The starting design was a nanobody set against a largely helical surface of RecX, a regulatory protein from Gammaproteobacteria.

Target sequence: MSSPSIHASPPADSDADDSAERYQRAYASALRLLARREHSVLELRHKLTARSVDAALIERVLVELLDSNLLSDARFTEVYVRGRFERGYGPARIRAELRERGIGDELVQPALEALADDWIASAVRQHSKRFGGGCPDDYRERARQMRFLQQRGFSGEQIRAVLATAGDR

Starting nanobody: QVQLQESGGGLVQAGGSLRLSCAASGTISKINLMGWYRQAPGKERELVAGITSKGTTIYADSVKSRFTISRDNAKNTVYLQMNSLKPEDTAVYYCAAIVARSSLVWYWGQGTQVTVSS

Co-folded model of the target and the binder:
Amino acid sequence: MSSPSIHASPPADSDADDSAERYQRAYASALRLLARREHSVLELRHKLTARSVDAALIERVLVELLDSNLLSDARFTEVYVRGRFERGYGPARIRAELRERGIGDELVQPALEALADDWIASAVRQHSKRFGGGCPDDYRERARQMRFLQQRGFSGEQIRAVLATAGDR
Amino acid sequence: QVQLQESGGGLVQAGGSLRLSCAASGTISKINLMGWYRQAPGKERELVAGITSKGTTIYADSVKSRFTISRDNAKNTVYLQMNSLKPEDTAVYYCAAIVARSSLVWYWGQGTQVTVSS
């Protein structure tokens, strides 16, 4: 026989109801987030934690969303890569951003490789947009243009290909 | 692609009941979740109830124990039994279906008005 506090007794009659209600609110909150866009598992966990959802409830919600395919790191990765590519970011930056969002190389690498034939063309578009397609006249301007493309996340090989096209003279 | 057709809305006195239906048709792959959202004038569309392909049900706090969602898988139809209706339940109710493809695709019905008079 346990002897807790002066008013303590068996768990309250409504504990199961309260837990079910908290689960339902957490699930509805997750659906609201997913209605706006895809999330990684890590992103969604963080957002639910920030909304003061109990950790055990969060994991139960995540398991159900994964089981019903309403949440998918693979699908998130594909959508994320496509969106960032379209906004002119290169593969190195996209990989780093996905790593921060809990996506491992087993998903990242194939998604980036699906665009293998498009990275240089994307870098050319970003270069033309920023510099008007101009060929760098000296080493300082060349370094400036390389730094811009590097900060966008393009590889050295891709950057050199872009500048070789601009320097066709 | 999926088309959703709602029915069953209308005017009812407070304390009354309504049953909404939503039938899905078209190119039907596995529907990962079907459910009901509602939108009152000037407010955001909010979840009322949902049921997953595995049968897990979800309810908003404001409708728990008063509303019941159910599904007829053979007909790709979900129902929302709404009991003990209150004036604050007045809204346009939209059927929703979520299909996971290369991305999550959300399909919406045209909506059915539910008006609860005091």

Residues are numbered sequentially along each chain, without an antibody numbering scheme. All structures and outcomes here were computed, and real binding may differ.

The nanobody's Leu33 (CDR1), Ile98 and Leu104 (both CDR3) gathered around Leu70, in a loop of the target, while its Trp106 rested on the target's Ala35. Its Asn32 made a hydrogen bond to the backbone of the target's Ser68. In CDR2, Lys54 formed a salt bridge with the target's Asp67, Thr56 hydrogen-bonded to Glu64, and Ile58 lay against Tyr27. The framework also took part, with Leu47 on the target's Ala28 and Asp61 paired with its Arg25.

Each design below was made from, and compared with, the best one up to that point, called the parent sequence. All edits were in the nanobody.

## Design 1: L104H

With L104H in CDR3, predicted affinity fell sharply. Leu104 had lain against the target's Glu38, Leu70 and Arg75, with its backbone hydrogen-bonded to Glu38. The histidine variant could not be placed reliably on the target. A polar ring is probably a poor substitute for leucine beside Leu70 and the hydrocarbon stems of the two charged residues.

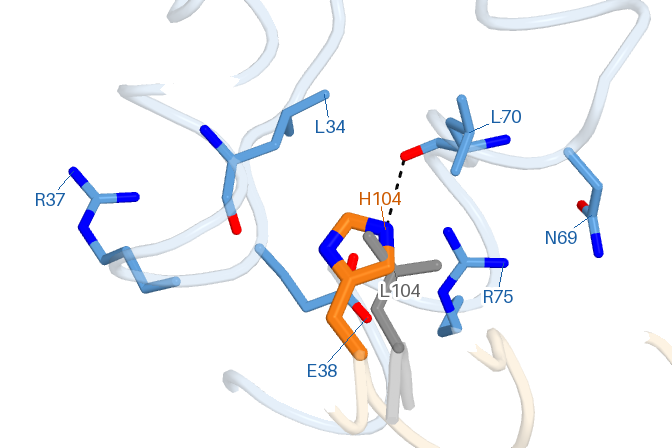
L104H, with the old side chain in gray, the new one in orange and target residues, including Glu38, Leu70 and Arg75, in blue. Only one of the repeated predictions is pictured each time, with dashes for its possible hydrogen bonds; the text follows the consensus of the predictions, so the two can differ.

## Design 2: N32W

The CDR1 edit N32W was expected to give a much weaker binder. Asn32 had touched the target's Leu70 and hydrogen-bonded to the backbone of Ser68, whereas the variant had no dependable binding position. Tryptophan is far bulkier and probably could not reproduce the small amide's bond in that space.

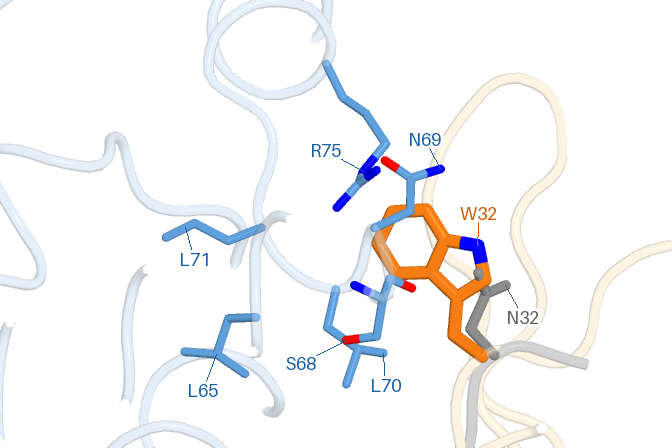
N32W laid onto the parent's pose, near the target's Ser68, Asn69 and Leu70.

## Design 3: S102Y/W106F

Two CDR3 edits, S102Y/W106F, raised predicted affinity, and this design became the parent sequence. Tyr102 only grazed the target's Arg75 and Val79, as serine had. Phe106 kept tryptophan's contact with the target's Ala35 and added Leu34. A smaller, wholly nonpolar ring may sit better on this hydrophobic stretch of helix, although the two edits were made together and neither can be credited alone.

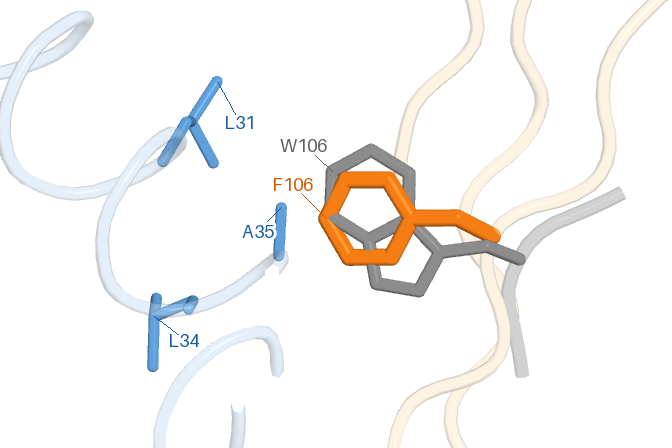
W106F beside the target's Leu31, Leu34 and Ala35.

## Design 4: S103G/F106R

The design carrying S103G/F106R ranked far lower than its parent. Ser103 had been only loosely in touch with the target's Glu38, Arg75 and Val79, while Phe106 had covered Leu34 and Ala35. No convincing complex emerged for the variant. Arginine would bring a charge onto a nonpolar patch, and glycine could loosen CDR3, so either edit may have contributed.

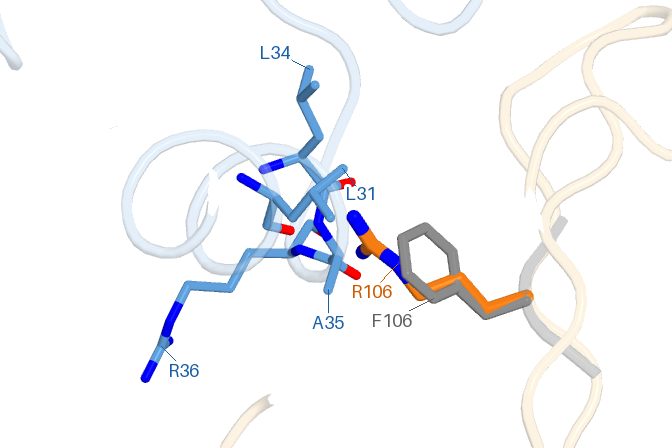
F106R laid onto the parent's pose, with the target's Leu31, Leu34, Ala35 and Arg36.

## Design 5: Y102L

Y102L left predicted affinity about the same, and the parent sequence kept its tyrosine. Both side chains merely brushed the target's Arg75 and Val79. Position 102 seemed to lie at the fringe of the interface, where an aromatic ring and an aliphatic chain served equally well.

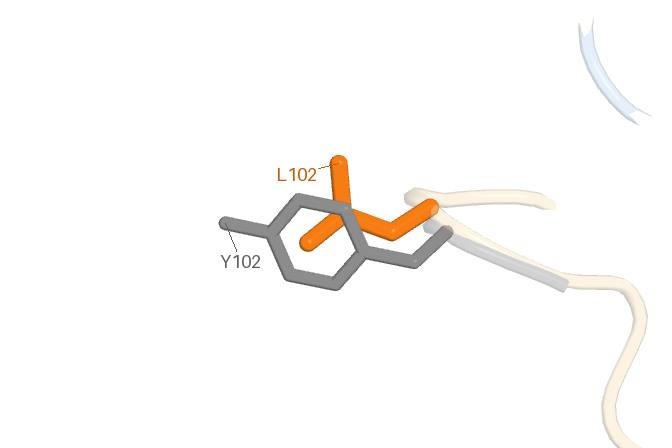
Y102L, with no target residue close enough to be drawn.

## Design 6: I58T

I58T, in CDR2, was expected to be a stronger binder and was carried forward. In the parent, Ile58 had touched the target's Gln24 and Tyr27, and threonine kept only Tyr27. The nanobody's Leu47 now reached Tyr27 too, but its Asn32 lost contact with Leu70, and its Thr56 lost both its packing and its hydrogen bond with Glu64.

The smaller side chain may have let the nanobody settle differently around Tyr27. With these losses, however, the contacts did not clearly explain the gain.

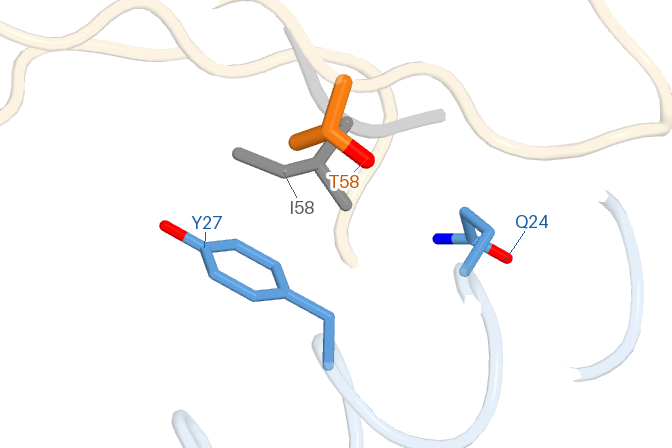
I58T next to the target's Gln24 and Tyr27.

## Design 7: N32A

Predicted affinity dropped steeply with N32A. Alanine touched the target's Leu70, and the nanobody's Thr56 returned to Glu64, but the hydrogen bond to the Ser68 backbone was gone. Since a small replacement and a large one had both fared badly, size alone was an unlikely explanation. Asparagine's polar bond appeared to be worth more than a little extra packing.

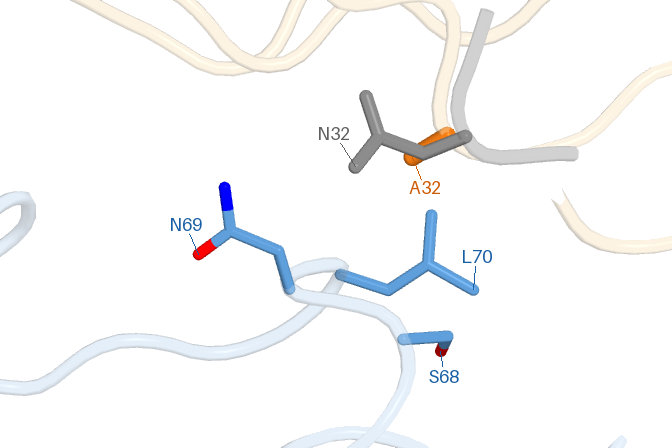
N32A alongside the target's Ser68, Asn69 and Leu70.

## Design 8: K54R/L104P

Combining K54R in CDR2 with L104P in CDR3 gave a design that ranked much lower, with no trustworthy placement. In the parent, Lys54 had paired with the target's Asp67, and Leu104 had nestled against Leu34, Leu70 and Arg75 while its backbone bonded to Glu38.

Arginine preserves the positive charge. Proline shortens the side chain, constrains the loop and removes the backbone amide hydrogen, making it the likelier cause, though the two edits were not separated.

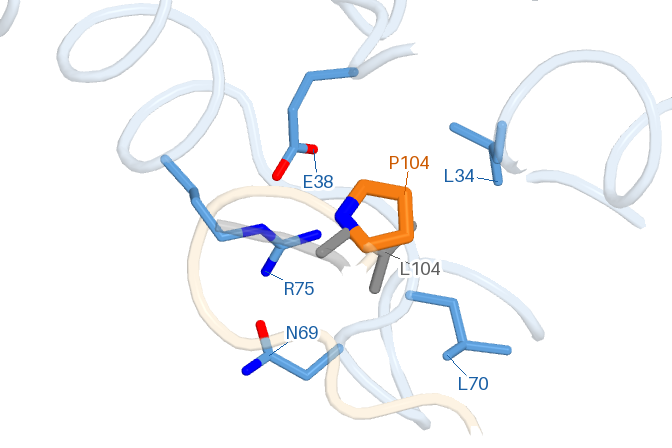
L104P laid onto the parent's pose, among the target's Leu34, Glu38, Leu70 and Arg75.

## Design 9: F106I

F106I was expected to weaken binding greatly. The phenylalanine ring had spanned the target's Leu34 and Ala35, and with isoleucine the modelled complex became uncertain. Hydrophobicity alone was apparently not enough here. Isoleucine branches close to the backbone and lacks the reach and flat face that phenylalanine and tryptophan share.

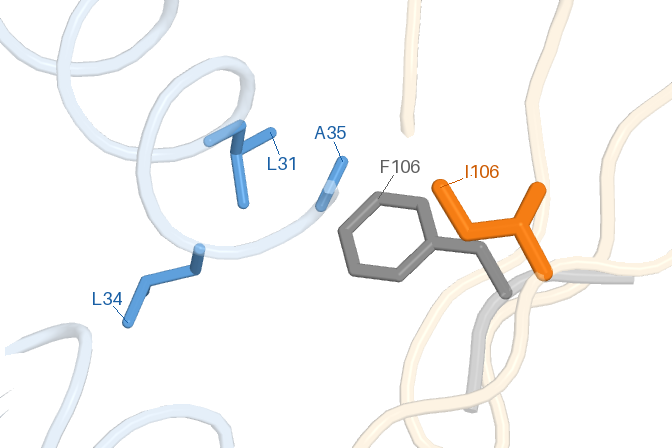
F106I facing the target's Leu31, Leu34 and Ala35.

## Design 10: A100G/S103L

For the CDR3 pair A100G/S103L, predicted affinity fell a long way. Ala100 had rested on the target's Asn69, and Ser103 had skimmed Glu38, Arg75 and Val79. The variant found no well-defined position. Glycine removes a methyl group and adds flexibility, while leucine puts nonpolar bulk near charged residues. Either could have disturbed the loop that presents the nanobody's Leu104.

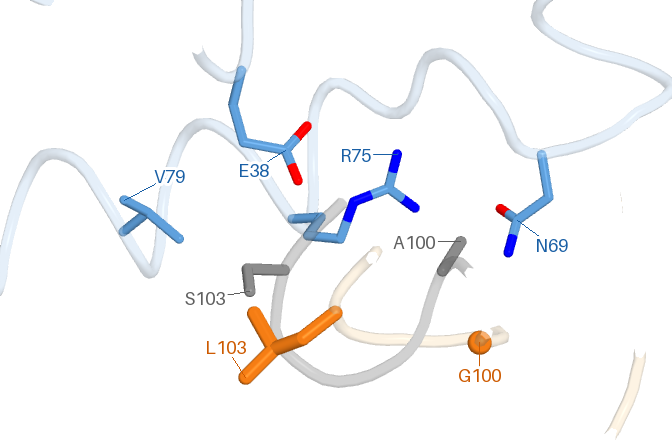
A100G and S103L, with the target's Glu38, Asn69, Arg75 and Val79.

## Design 11: T56D

T56D, in CDR2, ranked far below the parent sequence. Thr56 had hardly touched the target's Glu64, but aspartate placed a negative charge close to both Glu64 and Asp67. Repulsion probably outweighed the contacts gained elsewhere, where the nanobody's Lys54 pressed against Asp67 and its Asp61 formed a salt bridge with the target's Arg25. Even a position that makes little contact can be sensitive to charge.

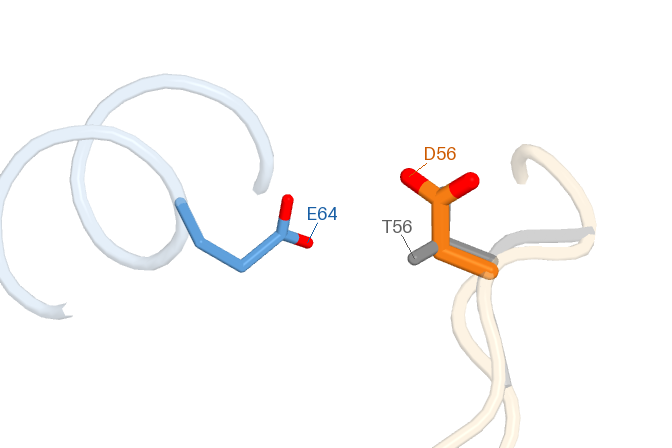
T56D near the target's Glu64.

## Design 12: A100R

A much weaker binder was predicted for A100R. Alanine had fitted against the target's Asn69, whereas the arginine variant could not be positioned with any certainty. The long side chain may have lacked room, and its charge may have been unwelcome near the target's Arg75.

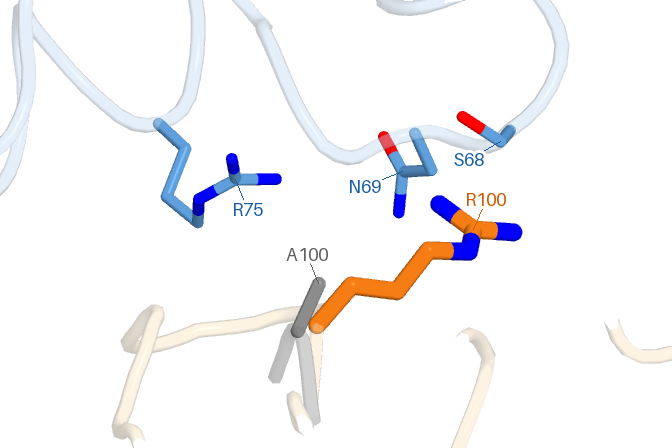
A100R laid onto the parent's pose, by the target's Ser68, Asn69 and Arg75.

## Design 13: L104F

L104F lowered predicted affinity markedly. Leucine had fitted among the target's Leu34, Leu70 and Arg75, with its backbone bonded to Glu38, and phenylalanine yielded no reliable complex. Histidine's earlier result might have been put down to polarity, but phenylalanine is nonpolar. Together they suggested that this site favors the shape of leucine over a flat, rigid ring.

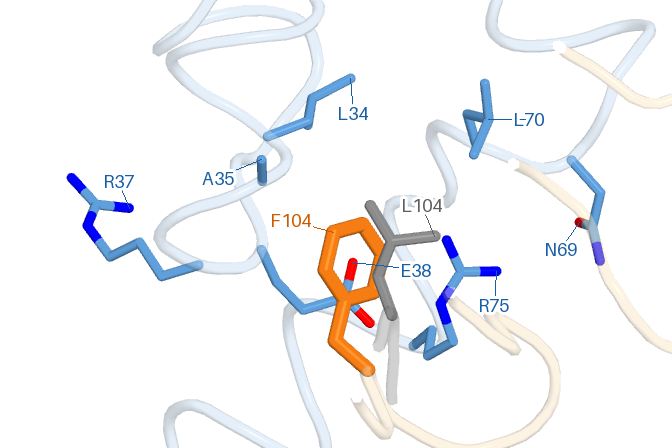
L104F surrounded by the target's Leu34, Glu38, Leu70 and Arg75.

## Design 14: L33M

With L33M in CDR1, the design ranked higher and became the new parent sequence. Leu33 had contacted only the target's Leu70 in the parent, whereas methionine reached Tyr27 and Leu31 as well. The nanobody's Phe106 also gained a contact with Leu31. Methionine's longer, flexible, unbranched chain probably filled the space between the target's helix and its Leu70 loop, joining neighboring hydrophobic contacts into one patch.

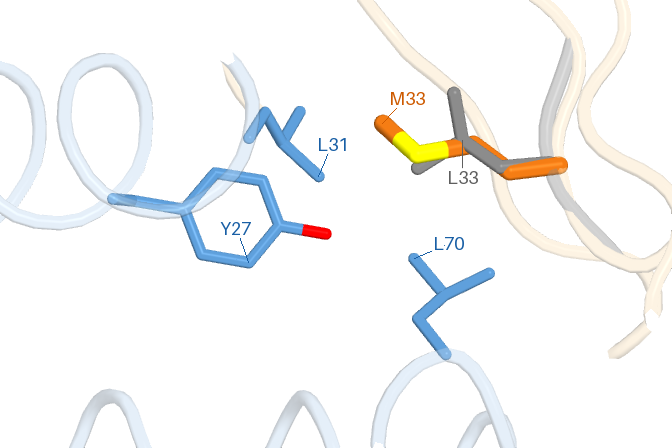
L33M with the target's Tyr27, Leu31 and Leu70.

## Design 15: S103V/F106I

S103V/F106I was expected to be a far weaker binder, and its position on the target was unresolved. Ser103 had only marginal contact with the target's Glu38, Arg75 and Val79, but Phe106 now covered Leu31, Leu34 and Ala35. F106I alone had already been very unfavorable, so losing the ring could account for the result. Valine did not rescue it, and its own effect remained unknown.

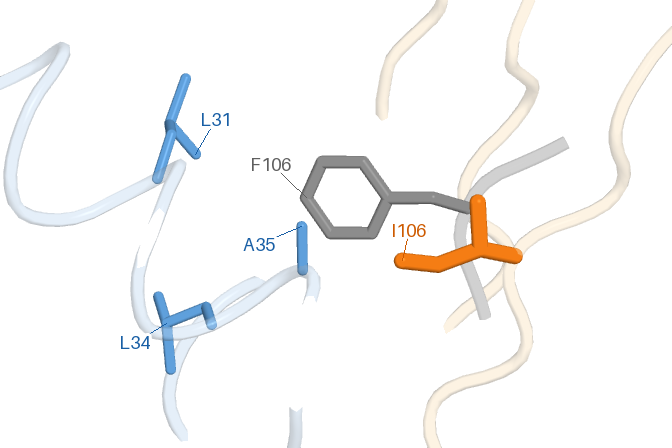
F106I against the target's Leu31, Leu34 and Ala35.

## Design 16: T52I/Y59N

Predicted affinity fell substantially with the CDR2 edits T52I/Y59N. Ile52 lay against the target's Ser68 just as threonine had, and Asn59, like tyrosine, scarcely reached Gln24. The contacts therefore did not explain the drop. Losing threonine's hydroxyl or tyrosine's ring may have altered the support for CDR2, but neither edit was tried alone.

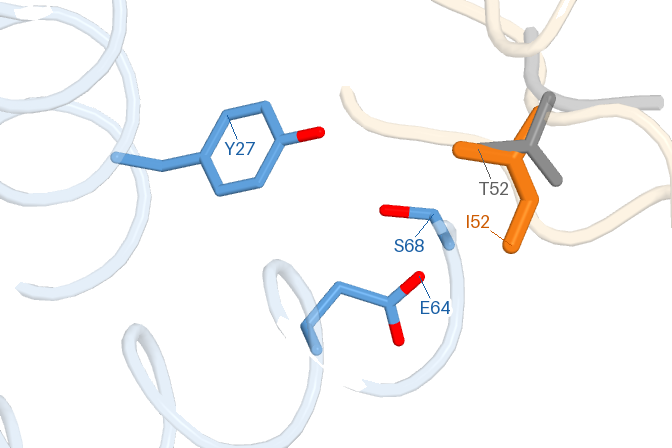
T52I near the target's Tyr27, Glu64 and Ser68.

## Design 17: F106V

F106V ranked much lower than the parent sequence. Phenylalanine had lain across the target's Leu31, Leu34 and Ala35, and the valine variant gave no credible arrangement. Valine is branched like isoleucine and shorter still, which supported the inference that this patch calls for a broad aromatic side chain.

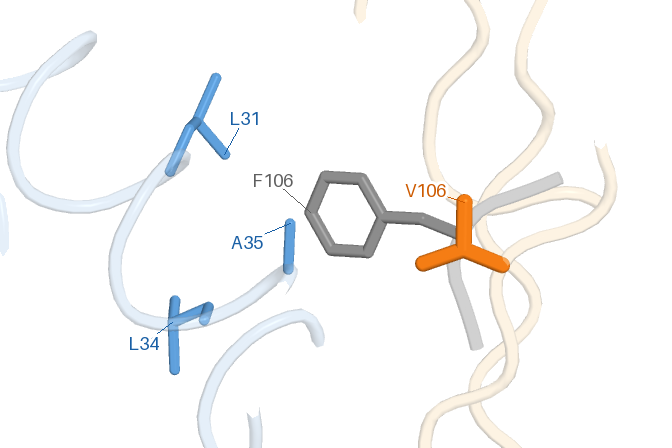
F106V opposite the target's Leu31, Leu34 and Ala35.

## What the predictions favored

Design 14 was the best overall, carrying L33M/I58T/S102Y/W106F. It was expected to be a much stronger binder than the starting design, and its interface was predicted with confidence.

Final nanobody: QVQLQESGGGLVQAGGSLRLSCAASGTISKINMMGWYRQAPGKERELVAGITSKGTTTYADSVKSRFTISRDNAKNTVYLQMNSLKPEDTAVYYCAAIVARYSLVFYWGQGTQVTVSS

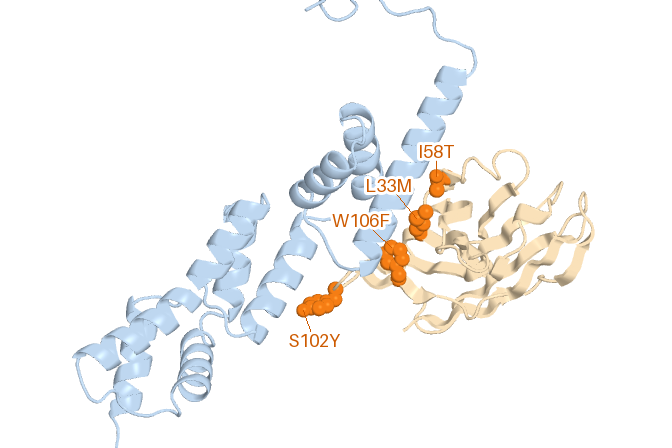
The whole final complex, with the target in pale blue, the nanobody in pale orange and side chains that differ from the start as orange spheres.

The predictions favored close, shape-matched coverage of the target's Tyr27, Leu31, Leu34, Ala35 and Leu70. On the nanobody, this meant a flexible methionine at 33, leucine at 104 and an aromatic ring at 106, with phenylalanine in the best design. Threonine was preferred to isoleucine at 58, beside the target's Tyr27, while position 102 accepted tyrosine or leucine. The nanobody's Leu47 and Ile98 added packing but were never varied.

Polar contacts bordered this core. The best supported was the bond from the nanobody's Asn32 to the backbone of the target's Ser68. The final model also paired the nanobody's Lys54 with the target's Asp67, its Leu104 backbone with Glu38, and its Glu44 side chain and Arg45 backbone with the target's Arg32. One possible strain went untested, with the nanobody's Asp61 close to the like-charged Glu21 of the target.

The predictions argued against replacing Asn32 with alanine or tryptophan, and against rings at 104, short branched side chains at 106, a long charged side chain in place of Ala100, or a negative charge at 56 facing the target's Glu64 and Asp67.